Sequence variants of a minibinder against bacterial gluconokinase

The target was bacterial gluconokinase, with the sequence: MQAAVVIMGVSGSGKTTVGEALATRLGWVFLDADDFHTPAAKAKMAAGEGLTDADRAPWLARLREALQTQPGGVVLACSALRAAYRDALRAPGVHFAYLRVPRAVLEDRLQHRTHYAGVSLLPSQLDTLEEPAGEADTVTLDVQRSDAPDQLAGRIAGAFALS

The starting minibinder had the sequence: MSEAVRKYAEEIVEEAAEEARRNNASDAELAAKVFIEVERRLGVKLSEEDEARLMTKAILMLKRNPNWSAEEKARRVIRILGEHYDRKQ

Structure prediction before any mutation:
């Protein structure tokens, strides 16, 4: 049985920073879902086009395989905004940690970064987001501006009894 | 391993490793550079499906071996590609 934690949330939520902290705490591999897009999919996103479900399906399948085949455990940073995307990744031993960040904090973070996925994409991501309320393999963390990534990683590890 | 891939391996390793250090490249960026150089020197192009599969394999291997030098990482990615082209024969 392969253990895995998917860190989910919109851009600016801290998925990468928290995910790296958790992977370091656990001695697990850290993966970024965006690294697994094909060049064609990356070009489509750079042109401002959304990915279709046909585009996402093979990408989600590759991510699911990665979650299930790593020796030890895996932390994956992945937006996973719709329940269907989470279902494609879901398997025994896979947990989801949703970083819920107030919109004002997200806007500040995205405006102070010269990041490619800037604040202009935030409304569409929030519209896409299906919060994982009631999903048994998921924990929601309400993230405050002062929460440190290591603190959040510790809460995630505790929530799923991970060592 | 394909003899053609082996012929260019040391040059590709040096170029990819230097670029990775210069740009502080991620494992995915290092692997992509190796793929580009192998395709360019062999005059071939992987199908989109093969590229996705082999890049995924390469990235996972590199992530499990963070202590490898950039040179060792590049060599291992080349080995994955060489095995792929050997199976095509």

All structures and binding effects are model predictions, and experiments might show otherwise.

The first design changed binder asparagine 67 to glycine, and the predicted effect was, in a word, neutral. Neither residue at this loop position made steady contact with the target. Binder Arg64 gained a hydrogen bond to target Gln70 without evident benefit, and the starting design remained the parent sequence.

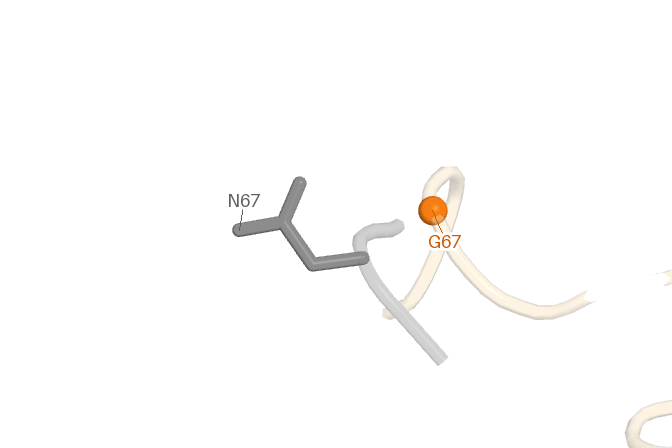
Asparagine 67 (gray) to glycine (orange), with target residues, otherwise blue, too distant to be drawn. These views use one predicted model apiece and draw its polar contacts as dashes; the discussion ignores those that don't recur across predictions.

With isoleucine 59 changed to alanine, the binder was expected to bind far less avidly than the parent sequence. Ile59, in helix 3, had rested against target Asp35 and Phe36, whereas the variant could not be placed reliably. A methyl group was probably too small to cover the aromatic ring.

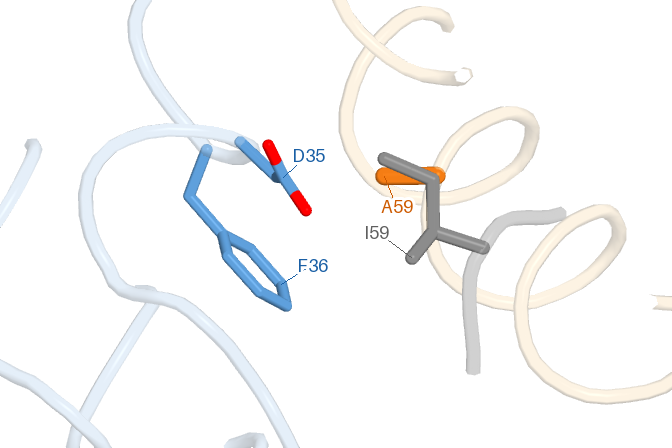
Isoleucine 59 to alanine, beside target Asp35 and Phe36.

For lysine 63 to leucine, also in helix 3, modelled binding deteriorated sharply. Lys63 had lain against target Leu31, and no dependable complex emerged with leucine. Although a hydrophobic partner might seem suitable for Leu31, the branched side chain may have fitted poorly where the flexible lysine could adapt.

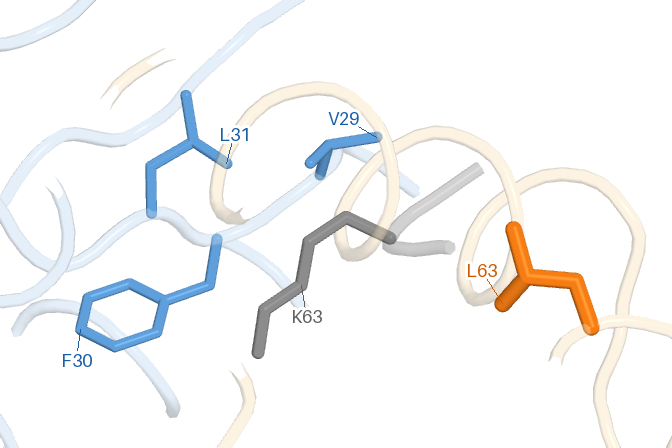
Lysine 63 to leucine, overlaid on the earlier pose, with target Val29, Phe30 and Leu31.

The substitution of glutamate 48 to leucine in helix 3 was predicted to be favorable. Glu48 had only grazed target Thr38 and Ala40, while Leu48 settled against target Pro58 in a shifted pose, plausibly because its nonpolar side chain suited the proline ring. Binder Glu51 exchanged its contact with target Pro39 for a salt bridge to Arg62, and binder Ala32 and Ala52 reached target Pro39 and Ala61, respectively. Binder Thr56 left target Phe36, and binder Ile59 left target Asp35. This design became the parent sequence.

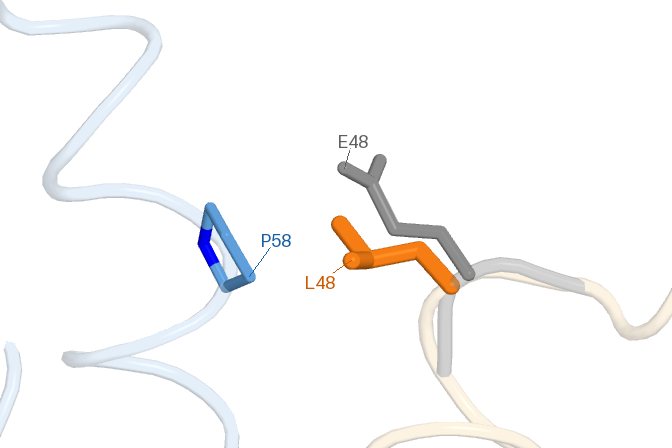
Glutamate 48 to leucine beside target Pro58, with the earlier binder overlaid on the new pose.

Changing isoleucine 80 to leucine gave a predicted loss of affinity. This helix 4 position had no steady target contact in either form, so the interface contacts did not explain the result.

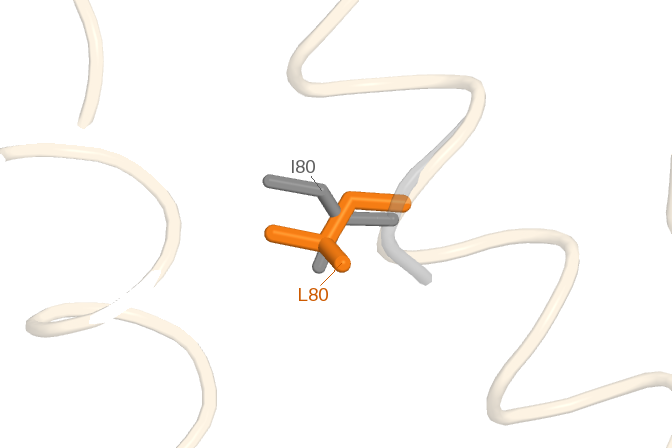
Isoleucine 80 to leucine, with no target residue near enough to draw.

The next design combined glutamate 29 to isoleucine with leucine 60 to threonine, and the prediction was, in short, much worse. Position 29 in helix 2 still touched target Pro39, and position 60 in helix 3 still touched target Leu31 and Phe36. The smaller, polar threonine may have covered that hydrophobic patch poorly, but neither substitution was tested separately.

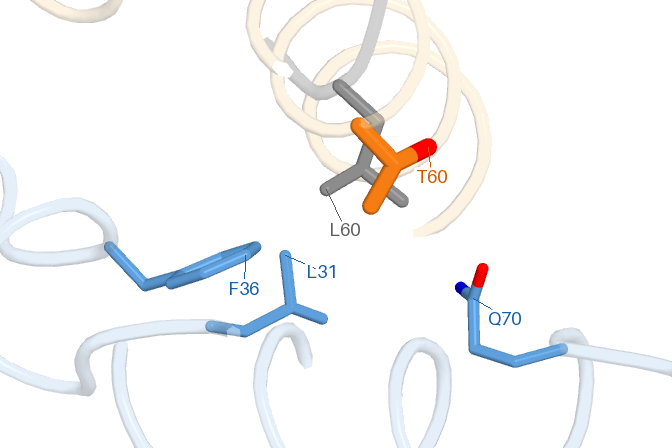
Leucine 60 to threonine, beside target Leu31, Phe36 and Gln70.

A binder carrying alanine 52 to aspartate and arginine 53 to glutamate was expected to bind much less avidly. In helix 3 of the parent sequence, Ala52 had contacted target Ala61 and Arg62, and Arg53 had contacted target Glu65. The variant had no well-defined placement. Burial of the aspartate or repulsion between the glutamates could have been responsible, although their effects were not separated.

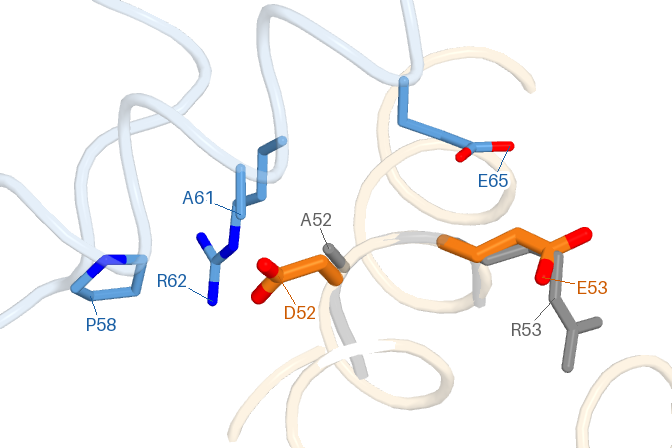
Alanine 52 to aspartate and arginine 53 to glutamate, overlaid on the earlier pose, with target Pro58, Ala61, Arg62 and Glu65.

For alanine 52 to glycine, computed binding deteriorated relative to the parent sequence. Packing against target Ala61 and Arg62 gave way to a backbone hydrogen bond to Arg62. The binder shifted, its Leu48 leaving target Pro58 and its Glu51 trading the salt bridge for contacts with target Thr38 and Pro39. The alanine methyl group appeared to help seat helix 3.

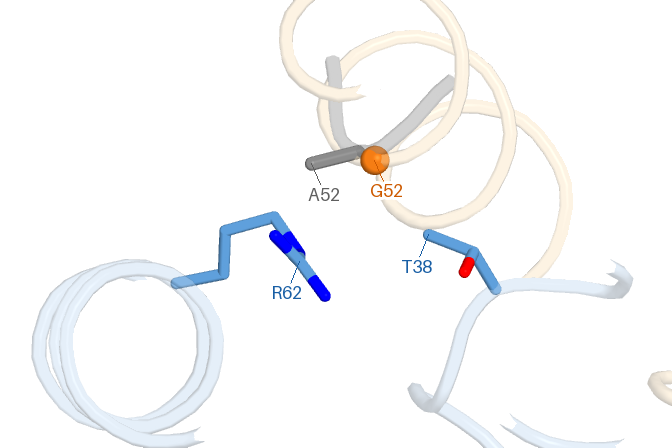
Alanine 52 to glycine beside target Thr38 and Arg62, with the earlier binder overlaid on the new pose.

The substitution of aspartate 27 to asparagine was modelled as favorable. Neither side chain at this helix 2 position engaged the target steadily, so the contacts offered no explanation. Removing a negative charge may have eased the approach to target Asp35. This design, carrying Asn27 and Leu48, became the parent sequence.

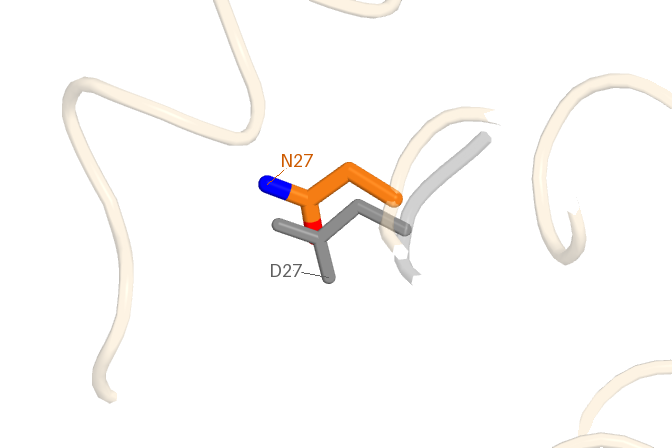
Aspartate 27 to asparagine, with no target residue near enough to draw.

Changing lysine 63 to alanine produced a large predicted loss of affinity. Where lysine had packed against target Leu31, alanine only brushed Val29, Phe30 and Leu31. The binder moved, bringing its Ala28 against target Asp35 while its Glu29 and Ala32 left target Pro39 and its Leu48 left target Pro58. The long lysine side chain had probably supported the earlier pose.

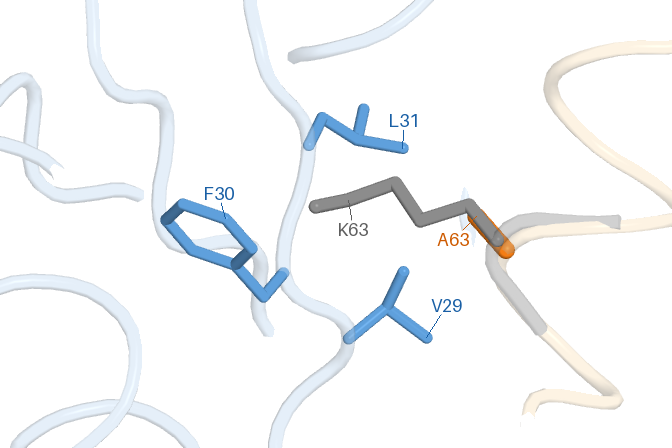
Lysine 63 to alanine beside target Val29, Phe30 and Leu31, with the earlier binder overlaid on the new pose.

Alanine 52 to glycine was then applied to the parent sequence containing Asn27, and the prediction was, in brief, far worse. Glycine again formed a backbone hydrogen bond to target Arg62 in a shifted pose, with loss of the Glu51 salt bridge and the Leu48 contact on the binder. That hydrogen bond apparently could not replace the alanine packing in either background.

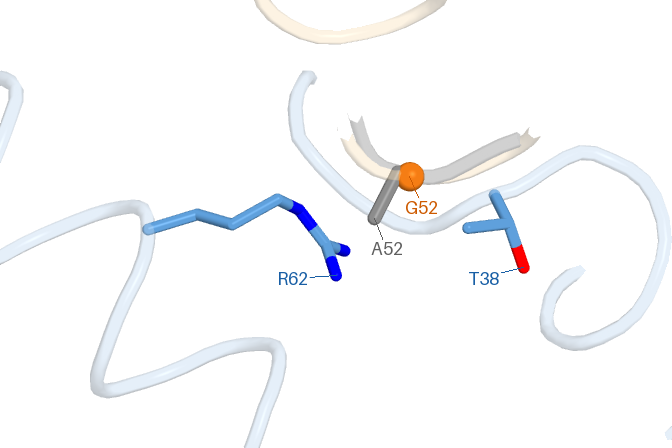
Alanine 52 to glycine near target Thr38 and Arg62, with the earlier binder superimposed on the new pose.

With leucine 48 returned to glutamate, the binder was expected to bind far less avidly. Leu48 had covered target Pro58 and Ala61, and the variant yielded no reliable binding mode. This supported the inference that the patch suited a nonpolar side chain better than a carboxylate.

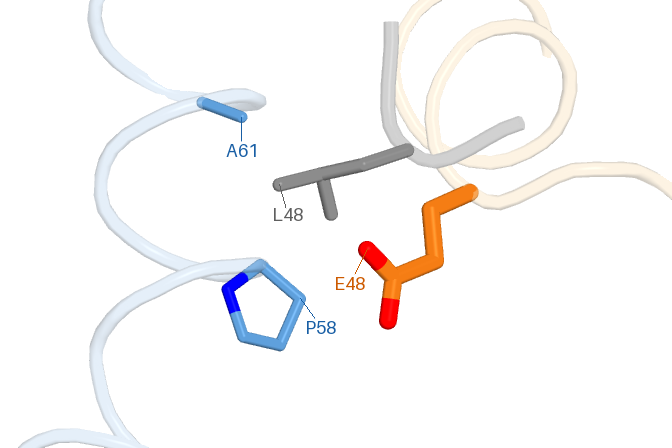
Leucine 48 to glutamate, beside target Pro58 and Ala61.

For threonine 56 to histidine in helix 3, predicted binding deteriorated greatly. Thr56 had hydrogen-bonded to the backbone of target Arg62 and touched Glu65 and Ala66. Histidine lay against target Phe36, Arg62 and Ala66 without that bond. Its larger ring probably displaced the binder, whose Phe35 and Ile36 reached target Pro39 while its Leu48 contact and Glu51 salt bridge disappeared.

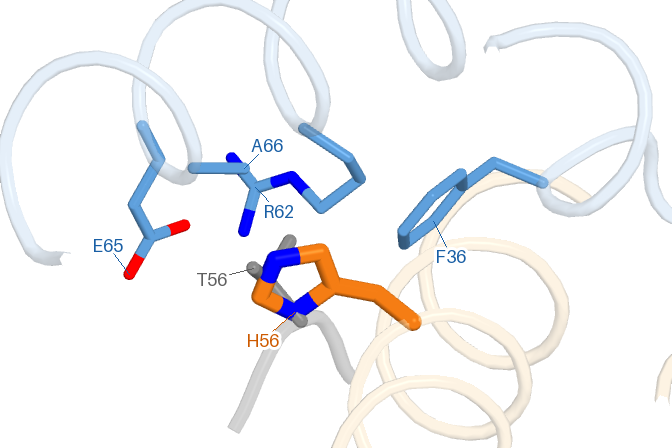
Threonine 56 to histidine, beside target Phe36, Arg62, Glu65 and Ala66.

The substitution of isoleucine 59 to valine was computed to be strongly unfavorable. Ile59 had contacted target Phe36, and removing a single carbon left the binder without a trustworthy placement. Together with the alanine result, this suggested that the position needed the full reach of isoleucine.

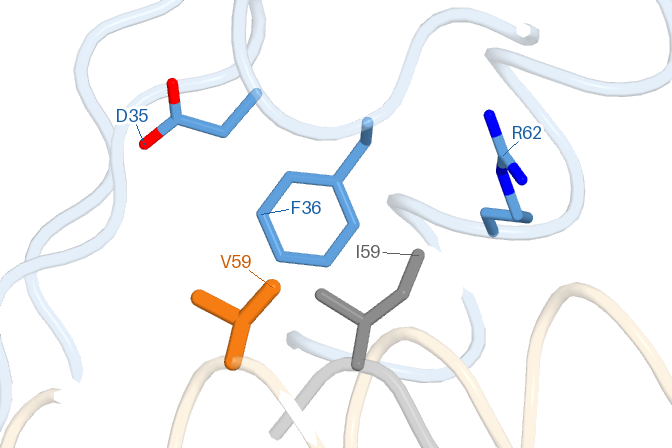
Isoleucine 59 to valine, beside target Asp35, Phe36 and Arg62.

Combining alanine 28 to glycine with lysine 63 to alanine gave a predicted gain in affinity. Ala28, in helix 2, had only skimmed target Asp35 and His37, whereas Gly28 formed a backbone hydrogen bond to Asp35. Ala63 again made only glancing contact around target Leu31. In the shifted pose, binder Ser26 also hydrogen-bonded to Asp35, and binder Ala32 and Phe35 met target Lys42 and Pro39, respectively. The binder lost its Glu29 and Leu48 packing and its Glu51 salt bridge. Because Ala63 alone had been strongly unfavorable in the same parent sequence, Gly28 accounted for the difference, perhaps by letting the backbone approach Asp35. Gly28 was not tested alone, and both substitutions were retained.

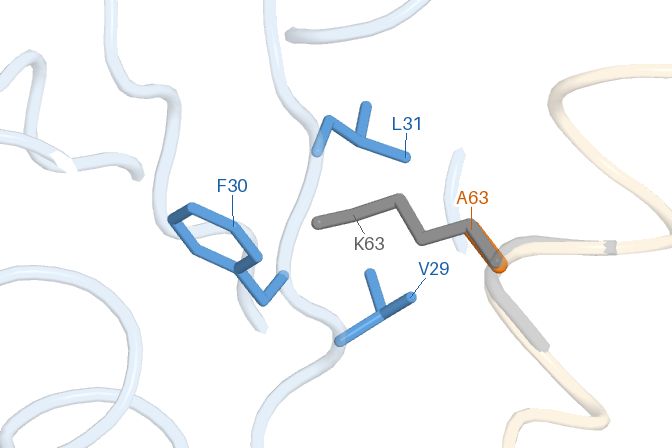
Lysine 63 to alanine near target Val29, Phe30 and Leu31, with the earlier binder superimposed on the new pose.

This last design was the best overall and was predicted to bind far better than the starting design, with a confidently modelled interface. It carried Asn27, Gly28, Leu48 and Ala63 in the sequence: MSEAVRKYAEEIVEEAAEEARRNNASNGELAAKVFIEVERRLGVKLSLEDEARLMTKAILMLARNPNWSAEEKARRVIRILGEHYDRKQ

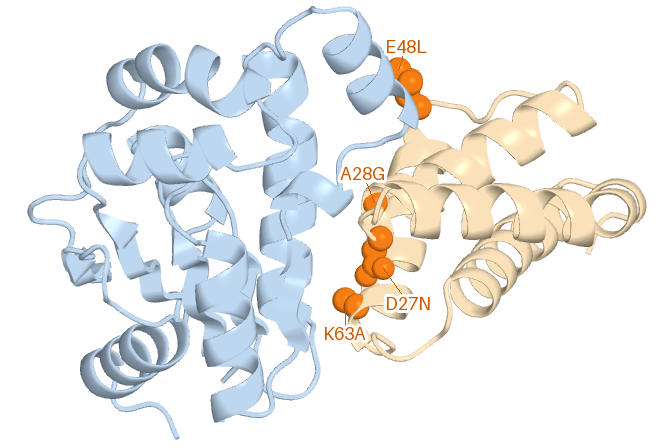
The final complex, with the target pale blue, the binder pale orange and side chains differing from the start as orange spheres.

Overall, the predictions favored large aliphatic side chains over target Phe36 and Leu31, supplied by binder Ile59 and, on less direct evidence, Leu60. Beside target Arg62, they favored the compact Ala52 and the small, hydrogen-bonding Thr56. Target Asp35 was best met by the Ser26 and Gly28 hydrogen bonds, with neutral Asn27 between them. Binder Ala32, Phe35, Glu51 and Met55 surrounded target Pro39, while binder Arg64 lay against target Val29 and hydrogen-bonded to Gln70 and the Pro71 backbone. Leucine was preferred to glutamate at binder position 48, although its contact did not persist in the final pose. The predictions disfavored shortening Ile59, glycine at 52, histidine at 56, leucine at 63 or 80, the acidic pair at 52 and 53, and Ile29 combined with Thr60. Alanine at 63 was favored only in the company of Gly28.